A minibinder against bacterial deoxyribose-phosphate aldolase

The target, from a bacterial deoxyribose-phosphate aldolase: MKGPKKAIELTWEEQARYIDQSVLKPEFSDEEIIKYIQEGVDFKCKTVCINPSSLDIAVKMTEGTETGICVVCDFPFGKSSTVSKVAQGELICKSGKVDELDVVSNYGWIRSKKWL

The starting binder, 70 residues long: QIKYYYDELAEEFLSSNDPEIKKAFRKVIKKMMEIAELLNERVSKYNNLTVKIESFSFEGDYLVIKFKIQ

This is the structural model for those sequences.
């Protein structure tokens, strides 16, 4: 089904199914992480997107809900070697509880093109 | 599956007549495929999980590759 026609016919909750709730700021307290995960669940977002250290609480808070889990890998800089990114990704995914993995990689040379 | 996504991504970048953009796109695709292959190999050992490239985006100086884990 094509998105624009579907989105026009959807309620707020149905539209939220296309949204990721990001819970990624390095300065977030445990209380803020819990707050923003709960907001994503209450709004029925497609996923809550978290750092790996938040996985255990995100699993607990999303269990039995429509909201899935996205975990970032090598976030935010993407500067680790490919082998290191893949090892981190394996460790994140091995529980089977992660729906999406967002891997960061460097592509700064593409952006430099605009300044030539 | 991976072939299909590669062809769709290629259409936007290869429509450019700029050979440097085409070269850059091939490097992006090569990197994405490298990560996908290695991640699939390692993750498949856990209950036959599979990894599929769902999308990618450019965020500042970073390429973010979204994988679906199933």

The site included a target helix running from Thr82 to Lys94, a strand from Glu100 to Val104, and a patch around Tyr107, Trp109 and Ile110. The binder laid its second helix across the helical parts and paired its second strand with the target strand. All structures and binding effects here were computed predictions, not measurements. Each design was compared with the parent, the best design up to that point.

The first design had proline in place of Ala24, a helix residue resting on target Trp109. Predicted binding held steady, and the parent stayed. Proline leaned on target Ile110 instead, perhaps trading one small nonpolar contact for another.

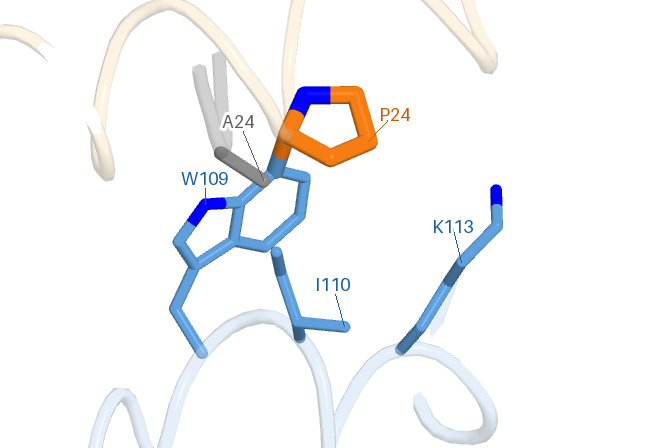
Proline in place of Ala24 near target Trp109, Ile110 and Lys113, with the old side chain gray, the new one orange and target residues blue. Only one of the repeated predictions is pictured each time, with dashes for its possible hydrogen bonds; the discussion ignores those that don't recur across predictions.

Next came proline in place of Tyr62, which lay against target Phe77 and Val104 at the start of the pairing strand. The mutant was expected to bind less avidly and was dropped. Proline exchanged those contacts for target Tyr107. Its short ring probably could not cover the same surface, and its constrained backbone suits strands poorly.

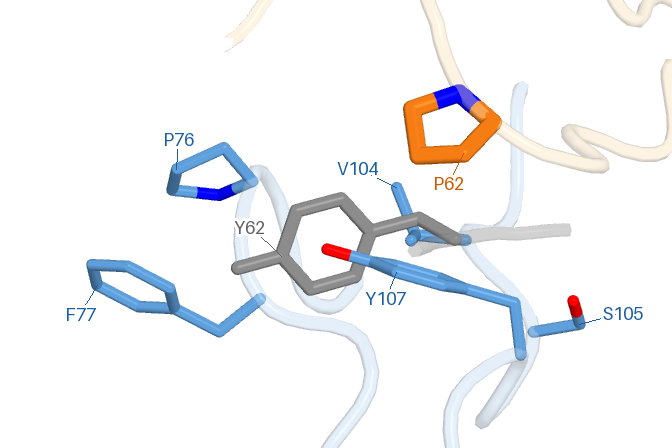
Proline in place of Tyr62, with target Phe77, Val104 and Tyr107.

Leucine was tried in place of Phe67, which touched target Val103 and made a backbone hydrogen bond to Leu101. Computed affinity was on par with the parent, which was retained. Leucine kept the bond and leaned on Leu101 itself, suggesting that an aromatic ring was dispensable.

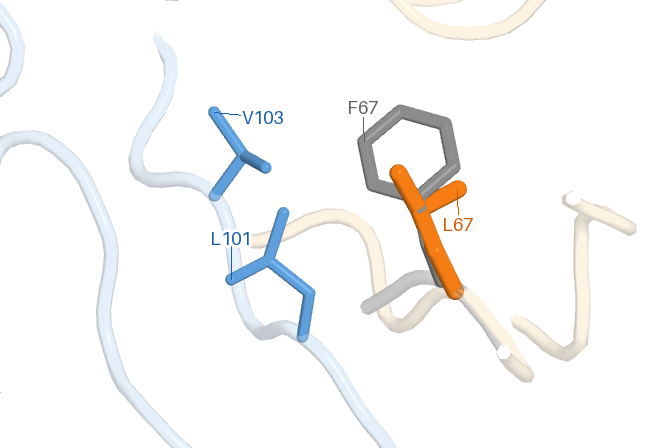
Leucine in place of Phe67, with target Leu101 and Val103.

Alanine in place of Tyr46 removed a ring that hydrogen-bonded to target Glu90 and lay against Glu90 and Lys94. Predicted binding became far looser, and the design was discarded. Alanine made no lasting contact and the binder shifted, so tyrosine had probably anchored this end of the helix.

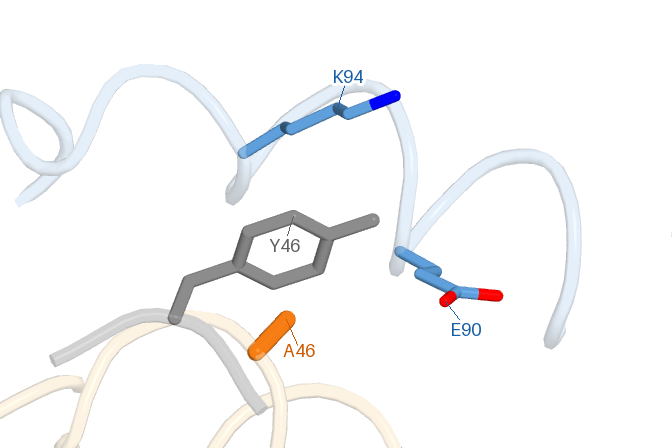
Alanine in place of Tyr46, with target Glu90 and Lys94.

Glutamine in place of Leu38 altered a helix contact with target Val86. The mutant was expected to bind much as the parent did and was not adopted. Glutamine still touched Val86, presumably through the nonpolar stem of its side chain.

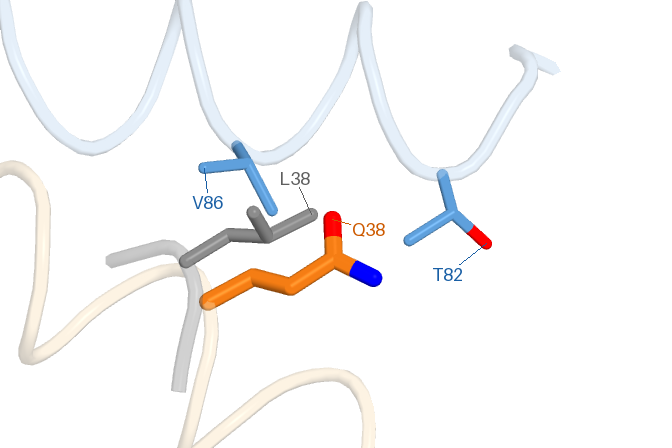
Glutamine in place of Leu38, with target Thr82 and Val86.

Tryptophan in place of Tyr46 put a larger ring beside target Glu90 and Lys94. Computed affinity declined, so tyrosine stayed. Tryptophan preserved a hydrogen bond to Glu90 and the contact with Lys94, but no longer lay against Glu90. Together with the alanine result, this suggested that tyrosine's particular shape mattered.

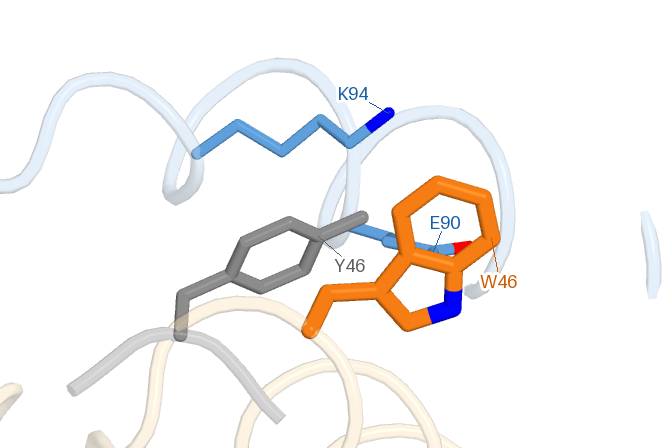
Tryptophan in place of Tyr46, with target Glu90 and Lys94.

Serine was tried in place of Glu34, a helix residue that only grazed target Thr82. Predicted binding was steady, and the parent stood. Serine had no persistent target contact, but there had apparently been little to lose.

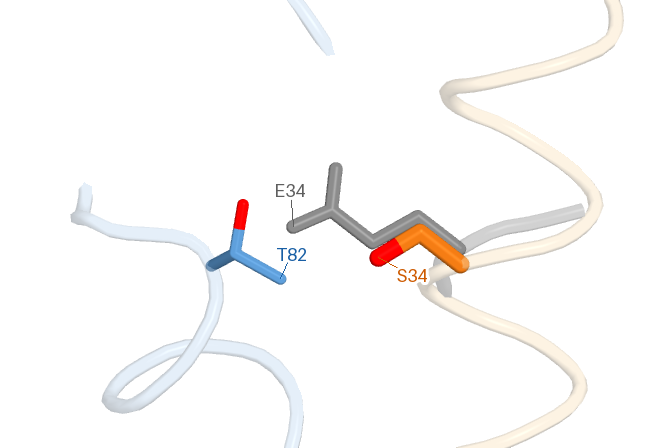
Serine in place of Glu34, with target Thr82.

Glycine in place of Phe58 took from the binder's first strand a ring that rested on target Tyr107 and Ile110. The mutant was expected to bind far less avidly and was set aside. Glycine made no stable contact, and binder Tyr62 lost target Phe77. The likely costs were lost nonpolar burial and a floppier strand.

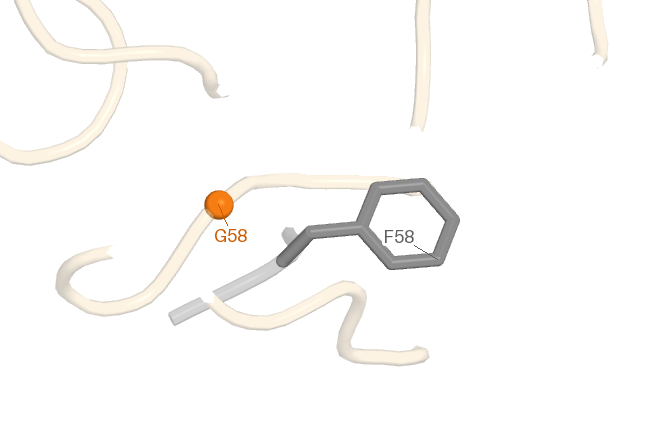
Glycine in place of Phe58, with the old binder laid onto the new pose.

Phenylalanine in place of Gly60 added bulk to the loop between the strands, which had just brushed target Tyr107. Computed affinity fell sharply, and glycine was kept. The ring found no steady partner. The contacts did not explain the loss, though the turn may have needed backbone angles that glycine adopts most easily.

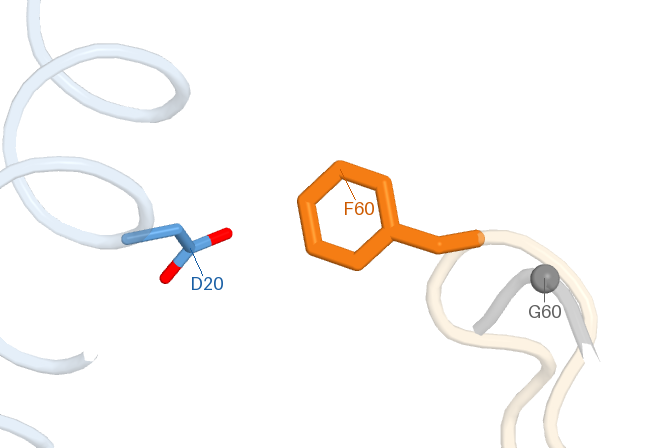
Phenylalanine in place of Gly60, with target Asp20 and the old binder laid onto the new pose.

Lysine was then put in place of Leu49, a loop residue lying against target Gly96. Predicted binding tightened, and this design became the parent. Lysine hydrogen-bonded to the backbone of Gly96, where an exposed carbonyl plausibly suited an amine better than a hydrocarbon. Elsewhere, binder Phe13 and Val28 gained target Tyr107 while binder Lys31 lost its bond to target Thr82, so the effect may not have been purely local.

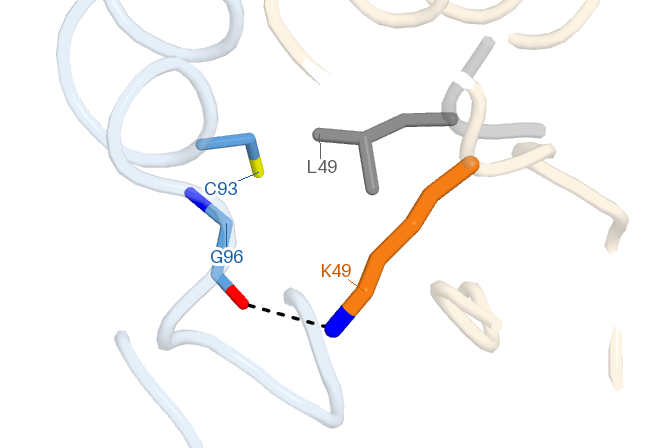
Lysine in place of Leu49, with target Cys93 and Gly96.

Arginine in place of Lys68 changed a strand residue that scarcely reached target Asp99 and Glu100. The mutant was expected to bind less avidly and went no further. Arginine formed a salt bridge with Glu100 but also approached target Lys46, whose positive charge may have outweighed the gain.

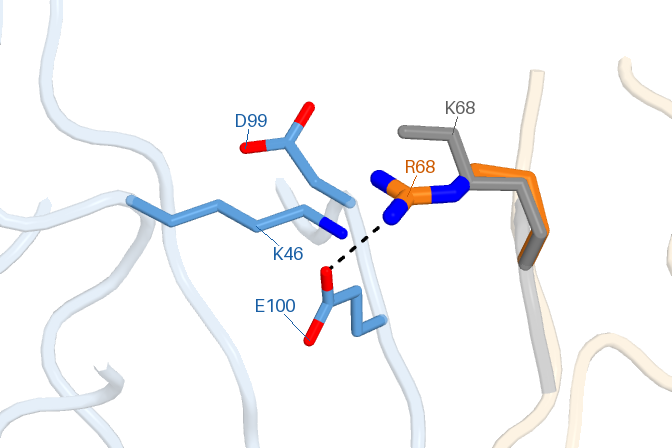
Arginine in place of Lys68, with target Lys46, Asp99 and Glu100.

Histidine was tried in place of Ile35, which sat against target Thr82 and Val86. Computed affinity dropped steeply, and the parent remained. Histidine held no steady contact, and binder Ala24 and Val28 lost target Trp109. A flat, polar ring probably fitted badly between the helices.

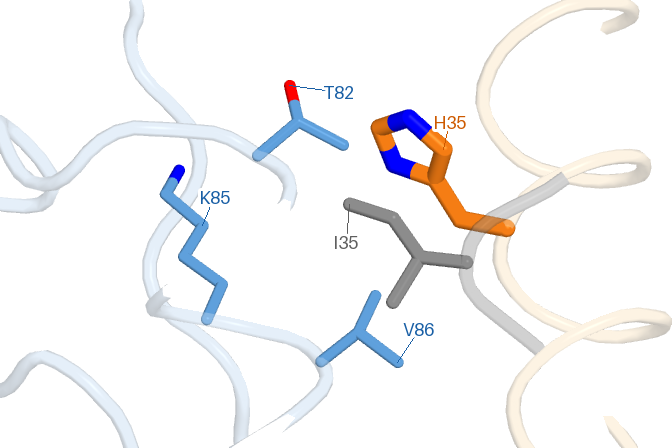
Histidine in place of Ile35, with target Thr82, Lys85 and Val86.

Lysine in place of Leu39 introduced a charge where leucine nestled against target Val86, Gly89 and Glu90. Predicted binding was far looser, and the substitution was rejected. The binder could not be placed reliably, so its contacts were unknown. Burying a charge in the hollow over Gly89 was a plausible cause.

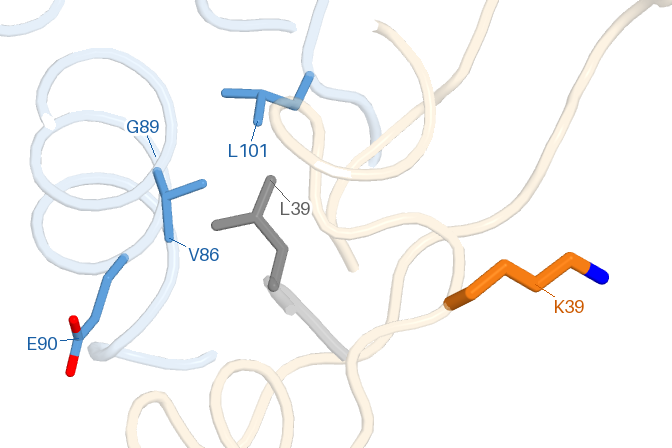
Lysine in place of Leu39, laid onto the parent's pose, with target Val86, Gly89, Glu90 and Leu101.

Alanine in place of Val43 shortened a helix side chain resting on target Cys93. The mutant was expected to bind far less avidly, so valine stayed. Alanine hardly reached Cys93, and binder Leu39 lost target Glu90, suggesting that valine helped seat the helix.

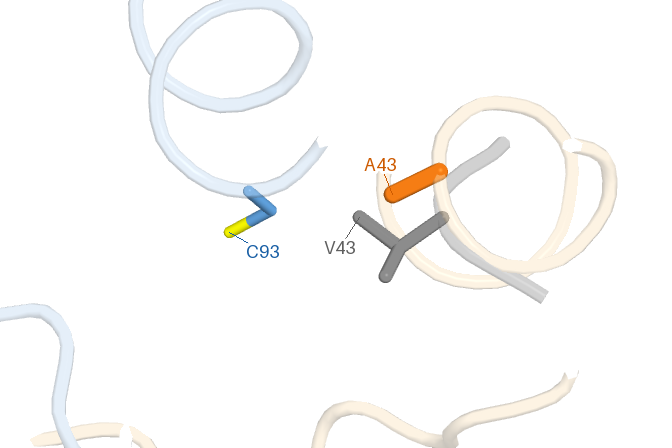
Alanine in place of Val43, with target Cys93.

Leucine was put in place of Tyr62, which in this parent touched target Pro76, Phe77 and Val104. Computed affinity improved, and the design became the new parent, carrying Lys49 with it. Leucine kept Pro76 and Val104 and exchanged Phe77 for Phe75, while binder Ile21 gained target Lys114. Unlike proline, it presumably fitted this nonpolar patch without straining the strand.

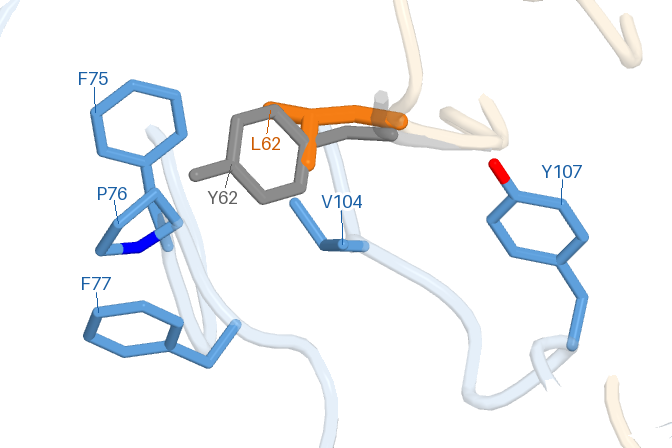
Leucine in place of Tyr62, with target Phe75, Pro76, Phe77 and Val104.

Isoleucine in place of Val64 enlarged a strand residue lying against target Asp102. Predicted binding became far looser, and valine was retained. Isoleucine still touched Asp102, but binder Ala24 and Val28 lost target Trp109, and binder Ile21 lost target Lys114. The local contact did not explain this, although the extra carbon may have tilted the binder.

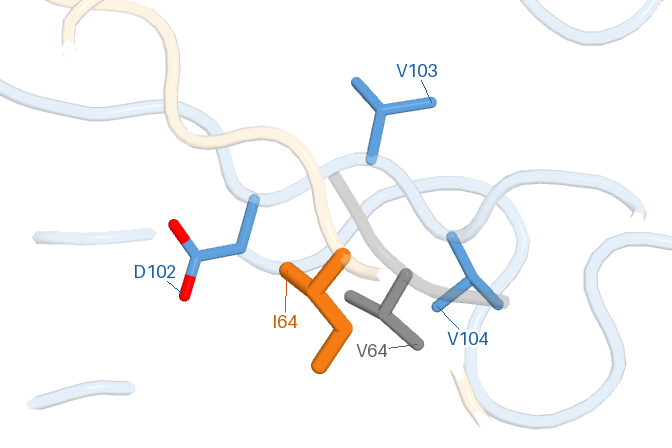
Isoleucine in place of Val64, with target Asp102, Val103 and Val104.

Leucine in place of Lys66 removed a charge that formed salt bridges with target Asp20, Glu100 and Asp102. The mutant was expected to bind far less avidly and was not kept. Leucine still touched Glu100, but the bridges vanished, as did the contacts of binder Ala24 and Val28 with target Trp109. The acidic cluster probably needed a positive partner.

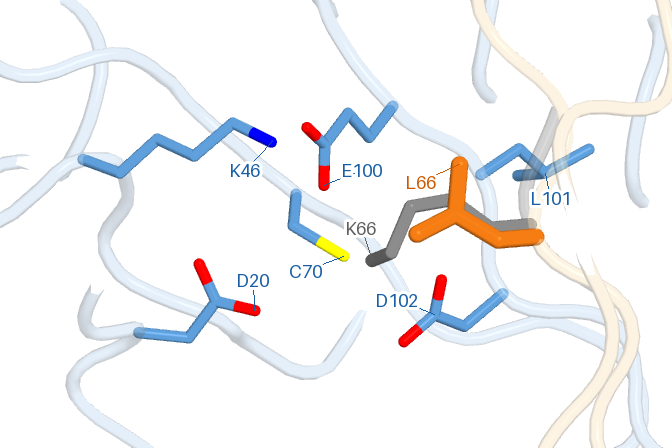
Leucine in place of Lys66, with target Asp20, Glu100 and Asp102.

The best design overall had lysine in place of Leu49 and leucine in place of Tyr62. Its modelled interface was confident, and it was predicted to bind far better than the starting design.

Its sequence: QIKYYYDELAEEFLSSNDPEIKKAFRKVIKKMMEIAELLNERVSKYNNKTVKIESFSFEGDLLVIKFKIQ

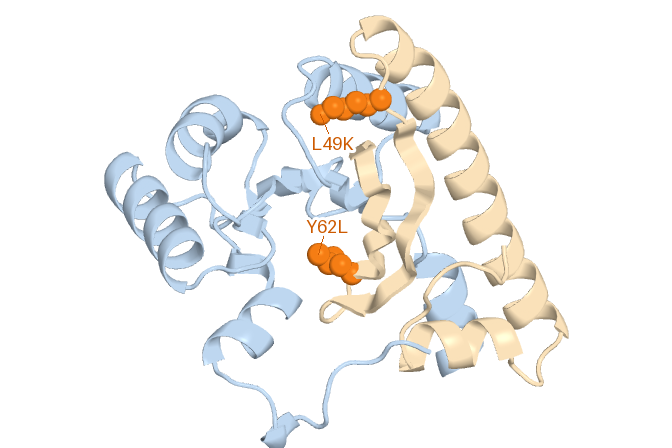
The final complex, with the target pale blue, the binder pale orange and the substituted side chains as orange spheres.

For this target, the predictions favored a binder helix with branched nonpolar side chains, Ile35, Leu39 and Val43, along the target face from Thr82 to Cys93, followed by Tyr46 against target Glu90 and Lys94. They favored a hydrogen-bond donor, Lys49, for the backbone of target Gly96. In the binder's strands, which paired with the target through backbone bonds, they favored Phe58 on target Tyr107, Leu62 on target Phe75, Pro76 and Val104, and positive Lys66 at the cluster of target Asp20, Glu100 and Asp102. Binder positions 24, 34, 38 and 67 tolerated the substitutions tried. The predictions argued against polar or charged groups at binder positions 35 and 39, trimming 43, 46 or 58, enlarging 46, 60 or 64, proline at 62, losing the charge at 66, and arginine at 68 within reach of the target's Lys46.